# Side-chain recognition between a nanobody and a UspA domain protein

The starting design is a 124-residue nanobody that lies against a largely helical, acidic surface of a UspA domain protein from Natrialbaceae, using its three CDR loops and part of its framework. All structures here are modeled, so every effect on binding is a prediction and not a measurement.

Target sequence: MQRALVVIDDTDAHRRLLTEAGQFARNGAAELVVFAWTTPEAAEDGNDAIEWVEEMEGTTFEDTDATAMTRQFAREFSDDALSGVDADVDVETEVVITPDDERDDAILSAADRQGCDHVFLVGQKRSPTGKAIFGNIAQRVLLNFDGPVTVMME

Starting nanobody: QVQLQESGGGLVQPGGSLRLSCAASGFTFSLHVMSWVRQAPGEGREWVSGIKPAVFYTDYADSVKGRFTIARDNVKNTLYLLMDSLKSDDTAVYYCAKHSSTDGLRDLDLIDSWGQGTQVTVSS

Here is the predicted structure of the unmutated complex.
Amino acid sequence: MQRALVVIDDTDAHRRLLTEAGQFARNGAAELVVFAWTTPEAAEDGNDAIEWVEEMEGTTFEDTDATAMTRQFAREFSDDALSGVDADVDVETEVVITPDDERDDAILSAADRQGCDHVFLVGQKRSPTGKAIFGNIAQRVLLNFDGPVTVMME
Amino acid sequence: QVQLQESGGGLVQPGGSLRLSCAASGFTFSLHVMSWVRQAPGEGREWVSGIKPAVFYTDYADSVKGRFTIARDNVKNTLYLLMDSLKSDDTAVYYCAKHSSTDGLRDLDLIDSWGQGTQVTVSS
Repeated sequence: MQRALVVIDDTDAHRRLLTEAGQFARNGAAELVVFAWTTPEAAEDGNDAIEWVEEMEGTTFEDTDATAMTRQFAREFSDDALSGVDADVDVETEVVITPDDERDDAILSAADRQGCDHVFLVGQKRSPTGKAIFGNIAQRVLLNFDGPVTVMME
Repeated sequence: QVQLQESGGGLVQPGGSLRLSCAASGFTFSLHVMSWVRQAPGEGREWVSGIKPAVFYTDYADSVKGRFTIARDNVKNTLYLLMDSLKSDDTAVYYCAKHSSTDGLRDLDLIDSWGQGTQVTVSS
């Protein structure tokens, strides 16, 4: 593992995932690319809320759009999750706005664009009616990524 | 030391509007679910609205959906509640609440810090 994509969201499972990825990447053993994601619909709702707050405060925020706010979250989330790793970890952020049904393609595209040879993601436990034990996105990434994939189950 | 200070409460007529603010300090504001919880006289605490650290994920109690808007400013460490179309049933003390994690939007058991509250009174 030289460079790993770590898919995050604002959950405790994703925090634990990033902490674990940090342990493998400690002391320059690998670089991490933290992948943060939102939908166009959620981004539009967020931009409207930001505009309302700006109007109420009479100010303009430096990070005023959904991409900038998502990147700020990704940086702060990473700093917190990796604070427990007692070593240096090299981290970059990748922010994508994409529909939910294209998230697997966005993950695969980011991994390729960033030269990642490993993907870390959270899998969802499903009610076992004899079906997949991962979420659809994790399954699609597993089938299409050419390299190791680490899945942390919720 | 976690500090949450609400402001913006007051007396308003039915159909009126109020804007609540909550100034936060003593923790990394941008990494926590924040919520508004209200308590009417003689009643238990009722969750009103919550917002995840990624400011786009909000949720509302059915009783306020479409009338209230939650927002946060992670630069100024401030939580907001815009209350429109106020009804007498909205009369309560409104509390700013900090959750212990990035998740659990509706989970009151994850709230580890409370403000002192601000009174909202809706009467003709």

Residues are numbered sequentially along each chain, not by an antibody scheme. In CDR1, Ser30 hydrogen-bonds to target Glu76, and Leu31 rests against target Glu76, Phe77 and Asp80. In CDR2, Lys52 forms a salt bridge with target Asp10, Pro53 touches target Asp10 and Phe73, and Phe56 lies on a helical patch. Thr102 and Asp103 of CDR3 meet the target loop at Asp10 and Thr11. The framework covers target Trp52, Val53, Met56, Glu57 and Phe61.

## 1. Ser30Tyr

With Ser30Tyr in CDR1, predicted binding is weaker than for the starting design. The small hydroxyl side chain that bonds to target Glu76 is gone, but the variant cannot be placed reliably on the target, so the cause is uncertain. Ser30 stays.

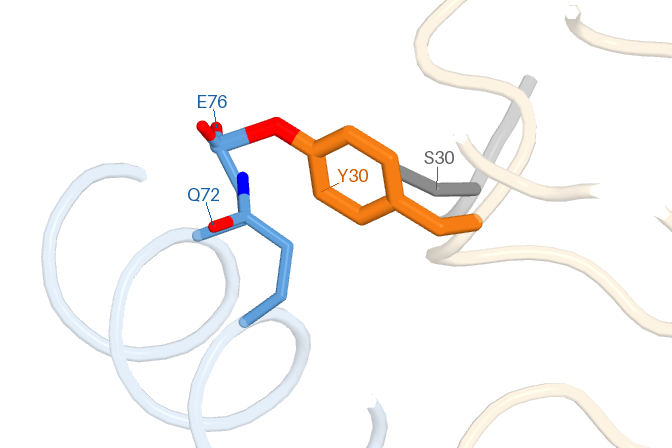
Ser30Tyr beside target Gln72 and Glu76, with the old side chain in gray, the new one in orange and target residues in blue. Here and below, any dashes link polar atoms that lie close in one sampled model; the discussion ignores those that don't recur across predictions.

## 2. Phe56Met

Phe56Met in CDR2 leaves predicted affinity about the same. The flexible methionine keeps the ring's contacts with target Ala42, Ala66 and Met69 and trades Gly46 for Thr70. This largely nonpolar patch apparently does not require an aromatic partner, though Phe56 is retained.

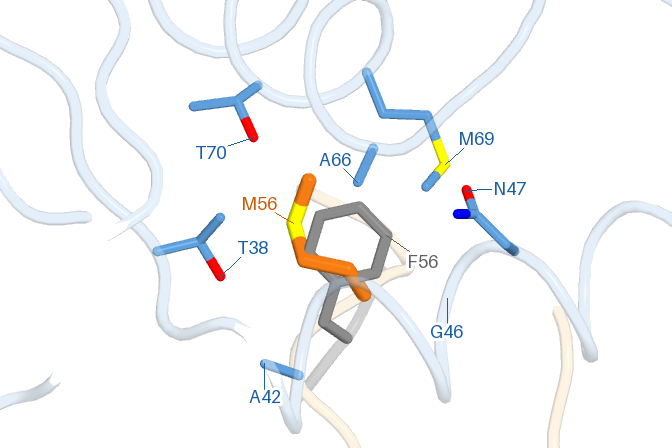
Phe56Met among target Ala42, Gly46, Ala66, Met69 and Thr70.

## 3. Ser30Tyr + Tyr57His

Ser30Tyr + Tyr57His performs about as well as the starting design in silico. Tyr30 leans on target Glu76 without serine's hydrogen bond, while His57 in CDR2 bonds to target Asp10, where Tyr57 has no steady partner. Since Ser30Tyr alone is unfavorable, His57 probably offsets its cost. Neither is carried forward.

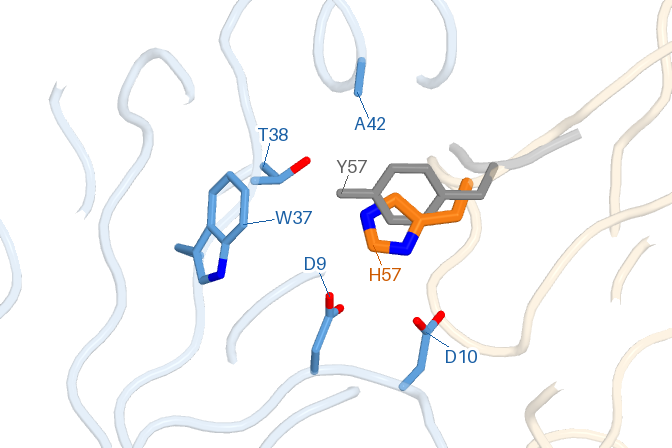
Tyr57His with target Asp9, Asp10, Trp37, Thr38 and Ala42.

## 4. Phe56Tyr

Predicted binding is essentially unchanged by Phe56Tyr. The hydroxylated ring still touches target Gly46 and Met69, and it reaches Ile50 while leaving Ala42 and Ala66. The exchange appears even, and the starting design remains the reference.

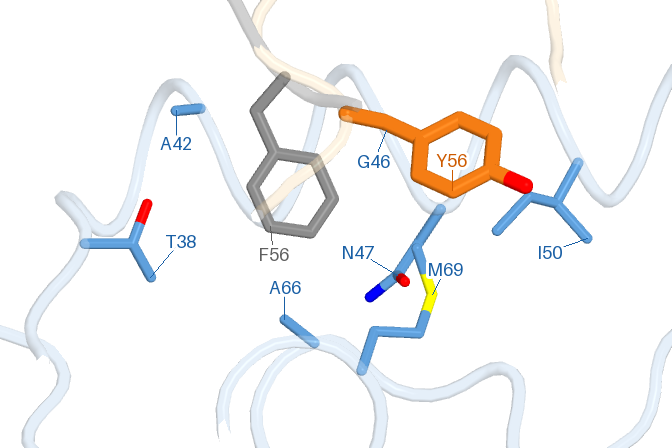
Phe56Tyr near target Ala42, Gly46, Ile50, Ala66 and Met69.

## 5. Thr102Leu

Predicted affinity rises sharply with Thr102Leu in CDR3. Threonine touches target Asp10 and hydrogen-bonds to its backbone. Leucine gives up that bond but covers both Asp10 and Thr11, and its own backbone bonds to target Asp12. Binder Ser101 also gains a bond to Asp12, while binder Asp103 leaves Thr11.

The larger nonpolar side chain seems to seat CDR3 where its polar groups can reach the acidic loop. This variant becomes the best design so far.

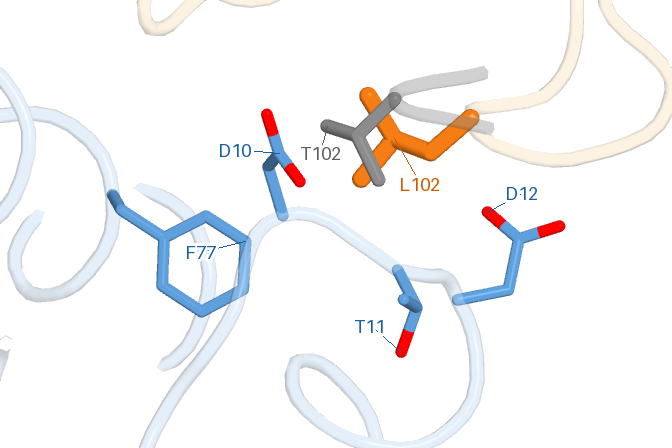
Thr102Leu with target Asp10, Thr11, Asp12 and Phe77.

## 6. Leu31Phe

Leu31Phe in CDR1 is predicted to impair binding severely. Leucine fits against the target helix at Glu76, Phe77 and Asp80. A rigid ring may be too bulky there, although the variant yields no dependable bound structure to confirm this. Leu31 stays.

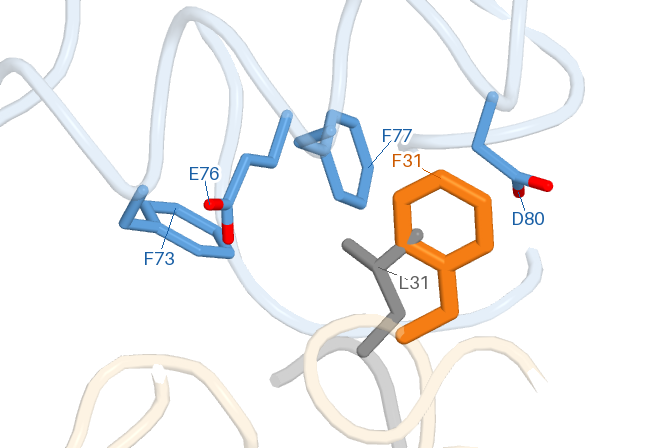
Leu31Phe beside target Phe73, Glu76, Phe77 and Asp80.

## 7. Leu102Gly

In silico, Leu102Gly underperforms the best design so far by a wide margin. Glycine only grazes target Asp10, and the bonds from binder positions 101 and 102 to target Asp12 disappear. This supports the idea that leucine's packing holds the nearby hydrogen bonds in place, and Leu102 is kept.

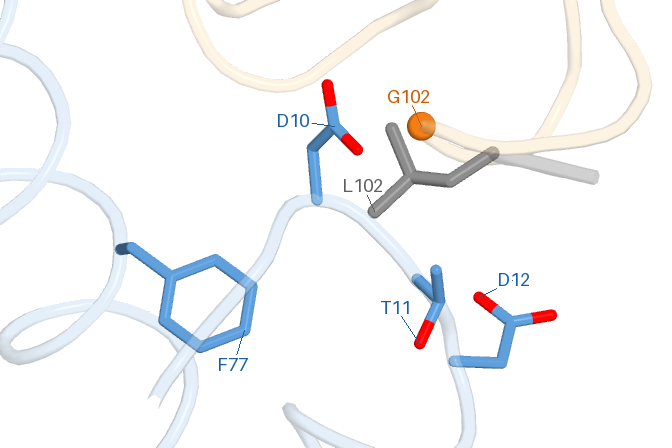
Leu102Gly near target Asp10, Thr11 and Asp12.

## 8. Asp103Ser

With Asp103Ser in CDR3, predicted binding is much weaker. Binder Asp103 sits close to target Asp12, so removing its charge might be expected to relieve repulsion. The contacts do not explain the loss, and the variant's placement is uncertain. Asp103 remains.

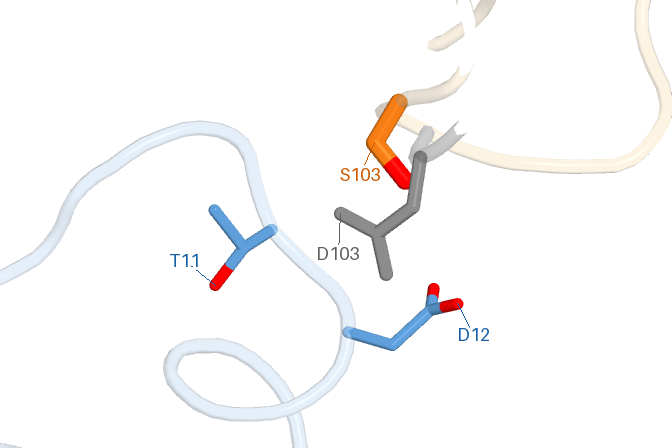
Asp103Ser next to target Thr11 and Asp12.

## 9. Phe56Leu

Phe56Leu makes little difference to predicted affinity. In the best design so far, the ring lies on target Gly46 and Ala66, whereas leucine merely brushes Gly46. Position 56 again appears tolerant of sizable, mostly nonpolar side chains. The substitution is not adopted.

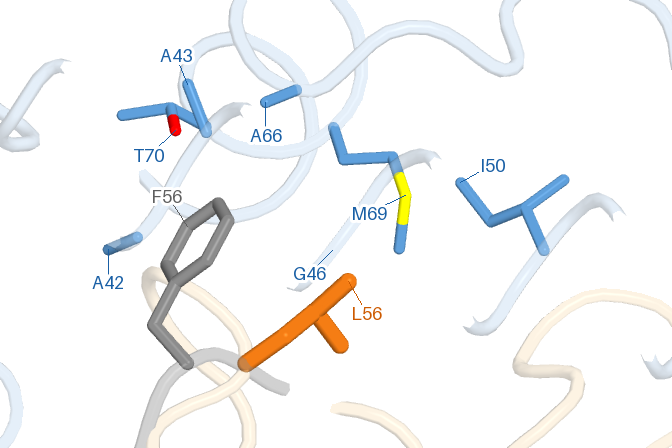
Phe56Leu among target Ala42, Gly46, Ile50, Ala66 and Met69.

## 10. Tyr57Asn

Tyr57Asn in CDR2 is predicted to improve binding. Tyrosine makes no lasting contact, but the shorter asparagine hydrogen-bonds to target Asp10, as histidine does in step 3. A compact donor seems to suit this acidic site. Binder Phe56 also gains contact with target Ala43, and framework Lys76 bonds to target Thr59. Asn57 is carried forward alongside Leu102.

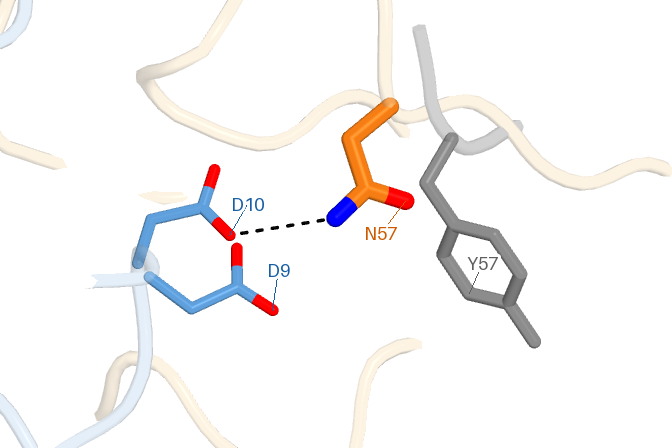
Tyr57Asn beside target Asp9 and Asp10.

## 11. Ser101Arg + Leu102Asn

Predicted affinity falls steeply with Ser101Arg + Leu102Asn in CDR3. Arg101 replaces a hydrogen bond to target Asp12 with a salt bridge. Asn102 engages target Asp10 much as threonine does, lacking leucine's contacts with Thr11 and Asp12. Losing leucine plausibly outweighs the new charge pair, but the two effects are not separated. Both substitutions are dropped.

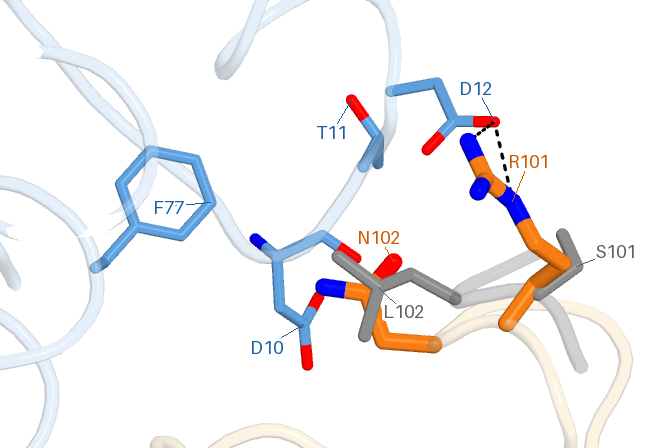
Ser101Arg + Leu102Asn with target Asp10, Thr11, Asp12 and Phe77.

## 12. Pro53Arg

Pro53Arg in CDR2 makes predicted binding far weaker. Arginine touches target Asp10 and Phe73, as proline does, without forming a salt bridge. Binder Lys52, Val55 and Thr69 lose their packing against target Asp10, Met69 and Ala49, respectively. Proline's ring may maintain a loop shape that supports these contacts, and it is retained.

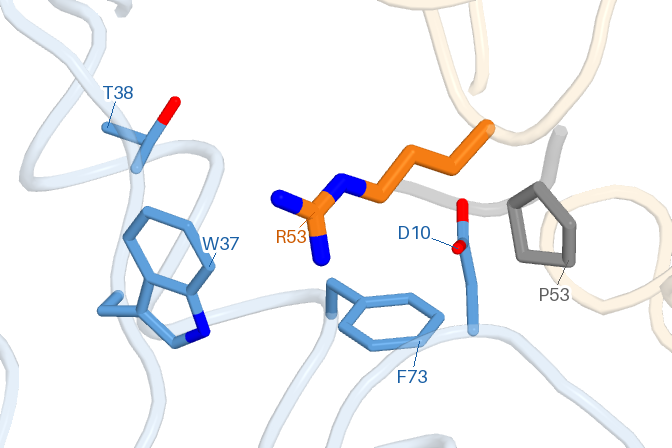
Pro53Arg among target Asp10, Trp37, Thr38 and Phe73.

## 13. Ser30Asn + Lys52Asn

The pair Ser30Asn + Lys52Asn greatly underperforms in silico. Asn30 still bonds to target Glu76, and Asn52 to target Asp10. However, lysine's bond to the Asp10 backbone is lost, as is the bond from the binder's Ala54 backbone to Asp10. Removing a positive charge beside an acidic loop may also matter, though neither substitution is tested alone. Neither is kept.

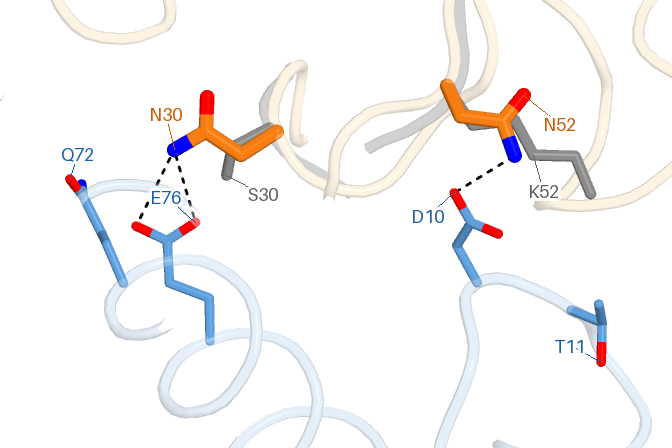
Ser30Asn + Lys52Asn with target Asp10, Thr11, Gln72 and Glu76.

## 14. Ala54Asn + Val55Tyr

With Ala54Asn + Val55Tyr in CDR2, predicted binding is stronger. The direct partners are unchanged: position 54 bonds through its backbone to target Asp10 and touches Phe73, while position 55 rests on target Met69. Elsewhere, binder Phe56 reaches target Ile50, and binder Leu102 adds packing against target Asp12. The larger side chains may settle the interface more snugly, though their shares are unknown. Both enter the best design so far.

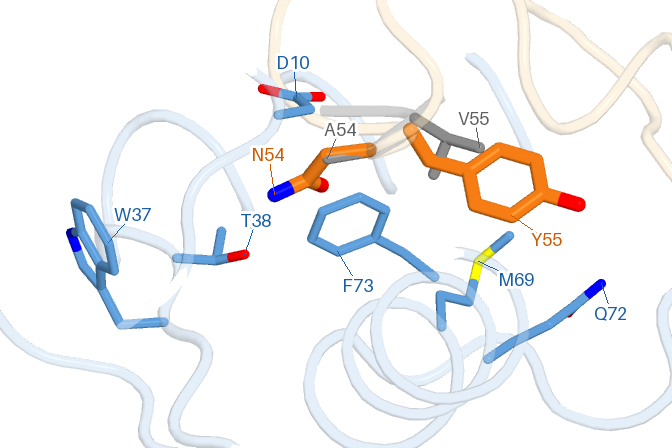
Ala54Asn + Val55Tyr near target Asp10, Trp37, Met69 and Phe73.

## 15. Pro53Glu + Asn54Asp

Pro53Glu + Asn54Asp is predicted to impair binding greatly. Both residues still touch target Phe73, but Glu53 brings a negative charge near target Asp10, and Asp54 brings another near Asp9 and Asp10. Binder positions 54 and 57 lose their bonds to Asp10, although Lys52 gains a salt bridge to it. Repulsion is a likely cause, perhaps compounded by the loss of proline. The pair is set aside.

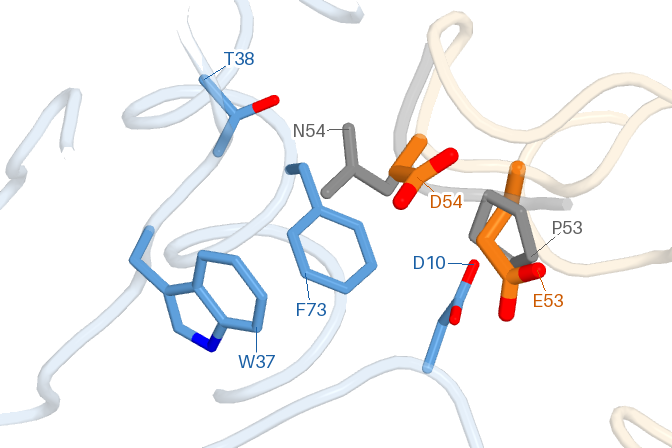
Pro53Glu + Asn54Asp with target Asp10, Trp37, Thr38 and Phe73.

## 16. Tyr55Asn

Predicted affinity falls with Tyr55Asn. The ring's contact with target Met69 vanishes, and asparagine finds no stable partner. Binder Phe56 also loses target Thr38 and Ile50, and framework Thr69 loses target Ala49. Position 55 appears to need nonpolar surface, which both valine and tyrosine supply. Tyr55 stays.

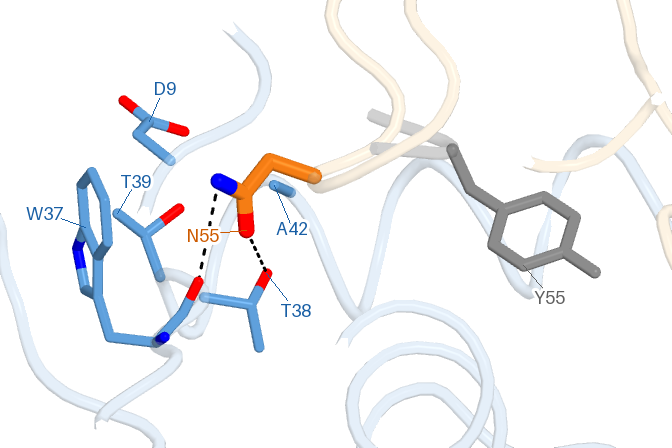
Tyr55Asn, with the old binder laid onto the new pose, near target Asp9, Trp37, Thr38, Thr39 and Ala42.

## The final design and what the target favors

The best design of the series carries Ala54Asn + Val55Tyr + Tyr57Asn + Thr102Leu. It far outperforms the starting design in silico, and its interface is modeled with confidence.

Final nanobody: QVQLQESGGGLVQPGGSLRLSCAASGFTFSLHVMSWVRQAPGEGREWVSGIKPNYFNTDYADSVKGRFTIARDNVKNTLYLLMDSLKSDDTAVYYCAKHSSLDGLRDLDLIDSWGQGTQVTVSS

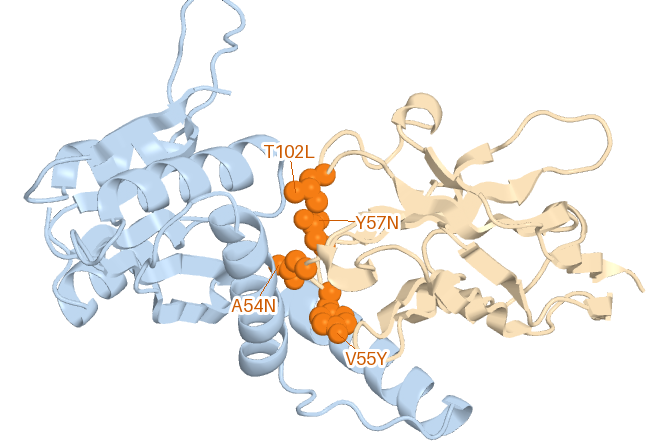
The final complex, with the target in pale blue, the binder in pale orange and the side chains that differ from the start as orange spheres.

The predictions favor a binder that holds the target's Asp10 to Asp12 loop with both CDR2 and CDR3. Leucine at binder position 102 does much better than threonine or glycine, with Ser101 bonding alongside it. Around target Asp10, the favored arrangement combines Lys52, Pro53, a backbone hydrogen bond from position 54 and a compact donor such as Asn57.

Against the target's helices, the models favor binder Ser30, Leu31 and Tyr55, the last paired with Asn54, while the framework supplies further packing. Position 56 accepts phenylalanine, methionine, tyrosine or leucine about equally.

The predictions argue against aromatic rings introduced alone at binder position 30 or 31, an acidic pair at 53 and 54, and asparagine at 55. Charge alone is a poor guide on this acidic surface: both variants that add arginine, and the one that replaces Asp103 with serine, have much weaker predicted binding.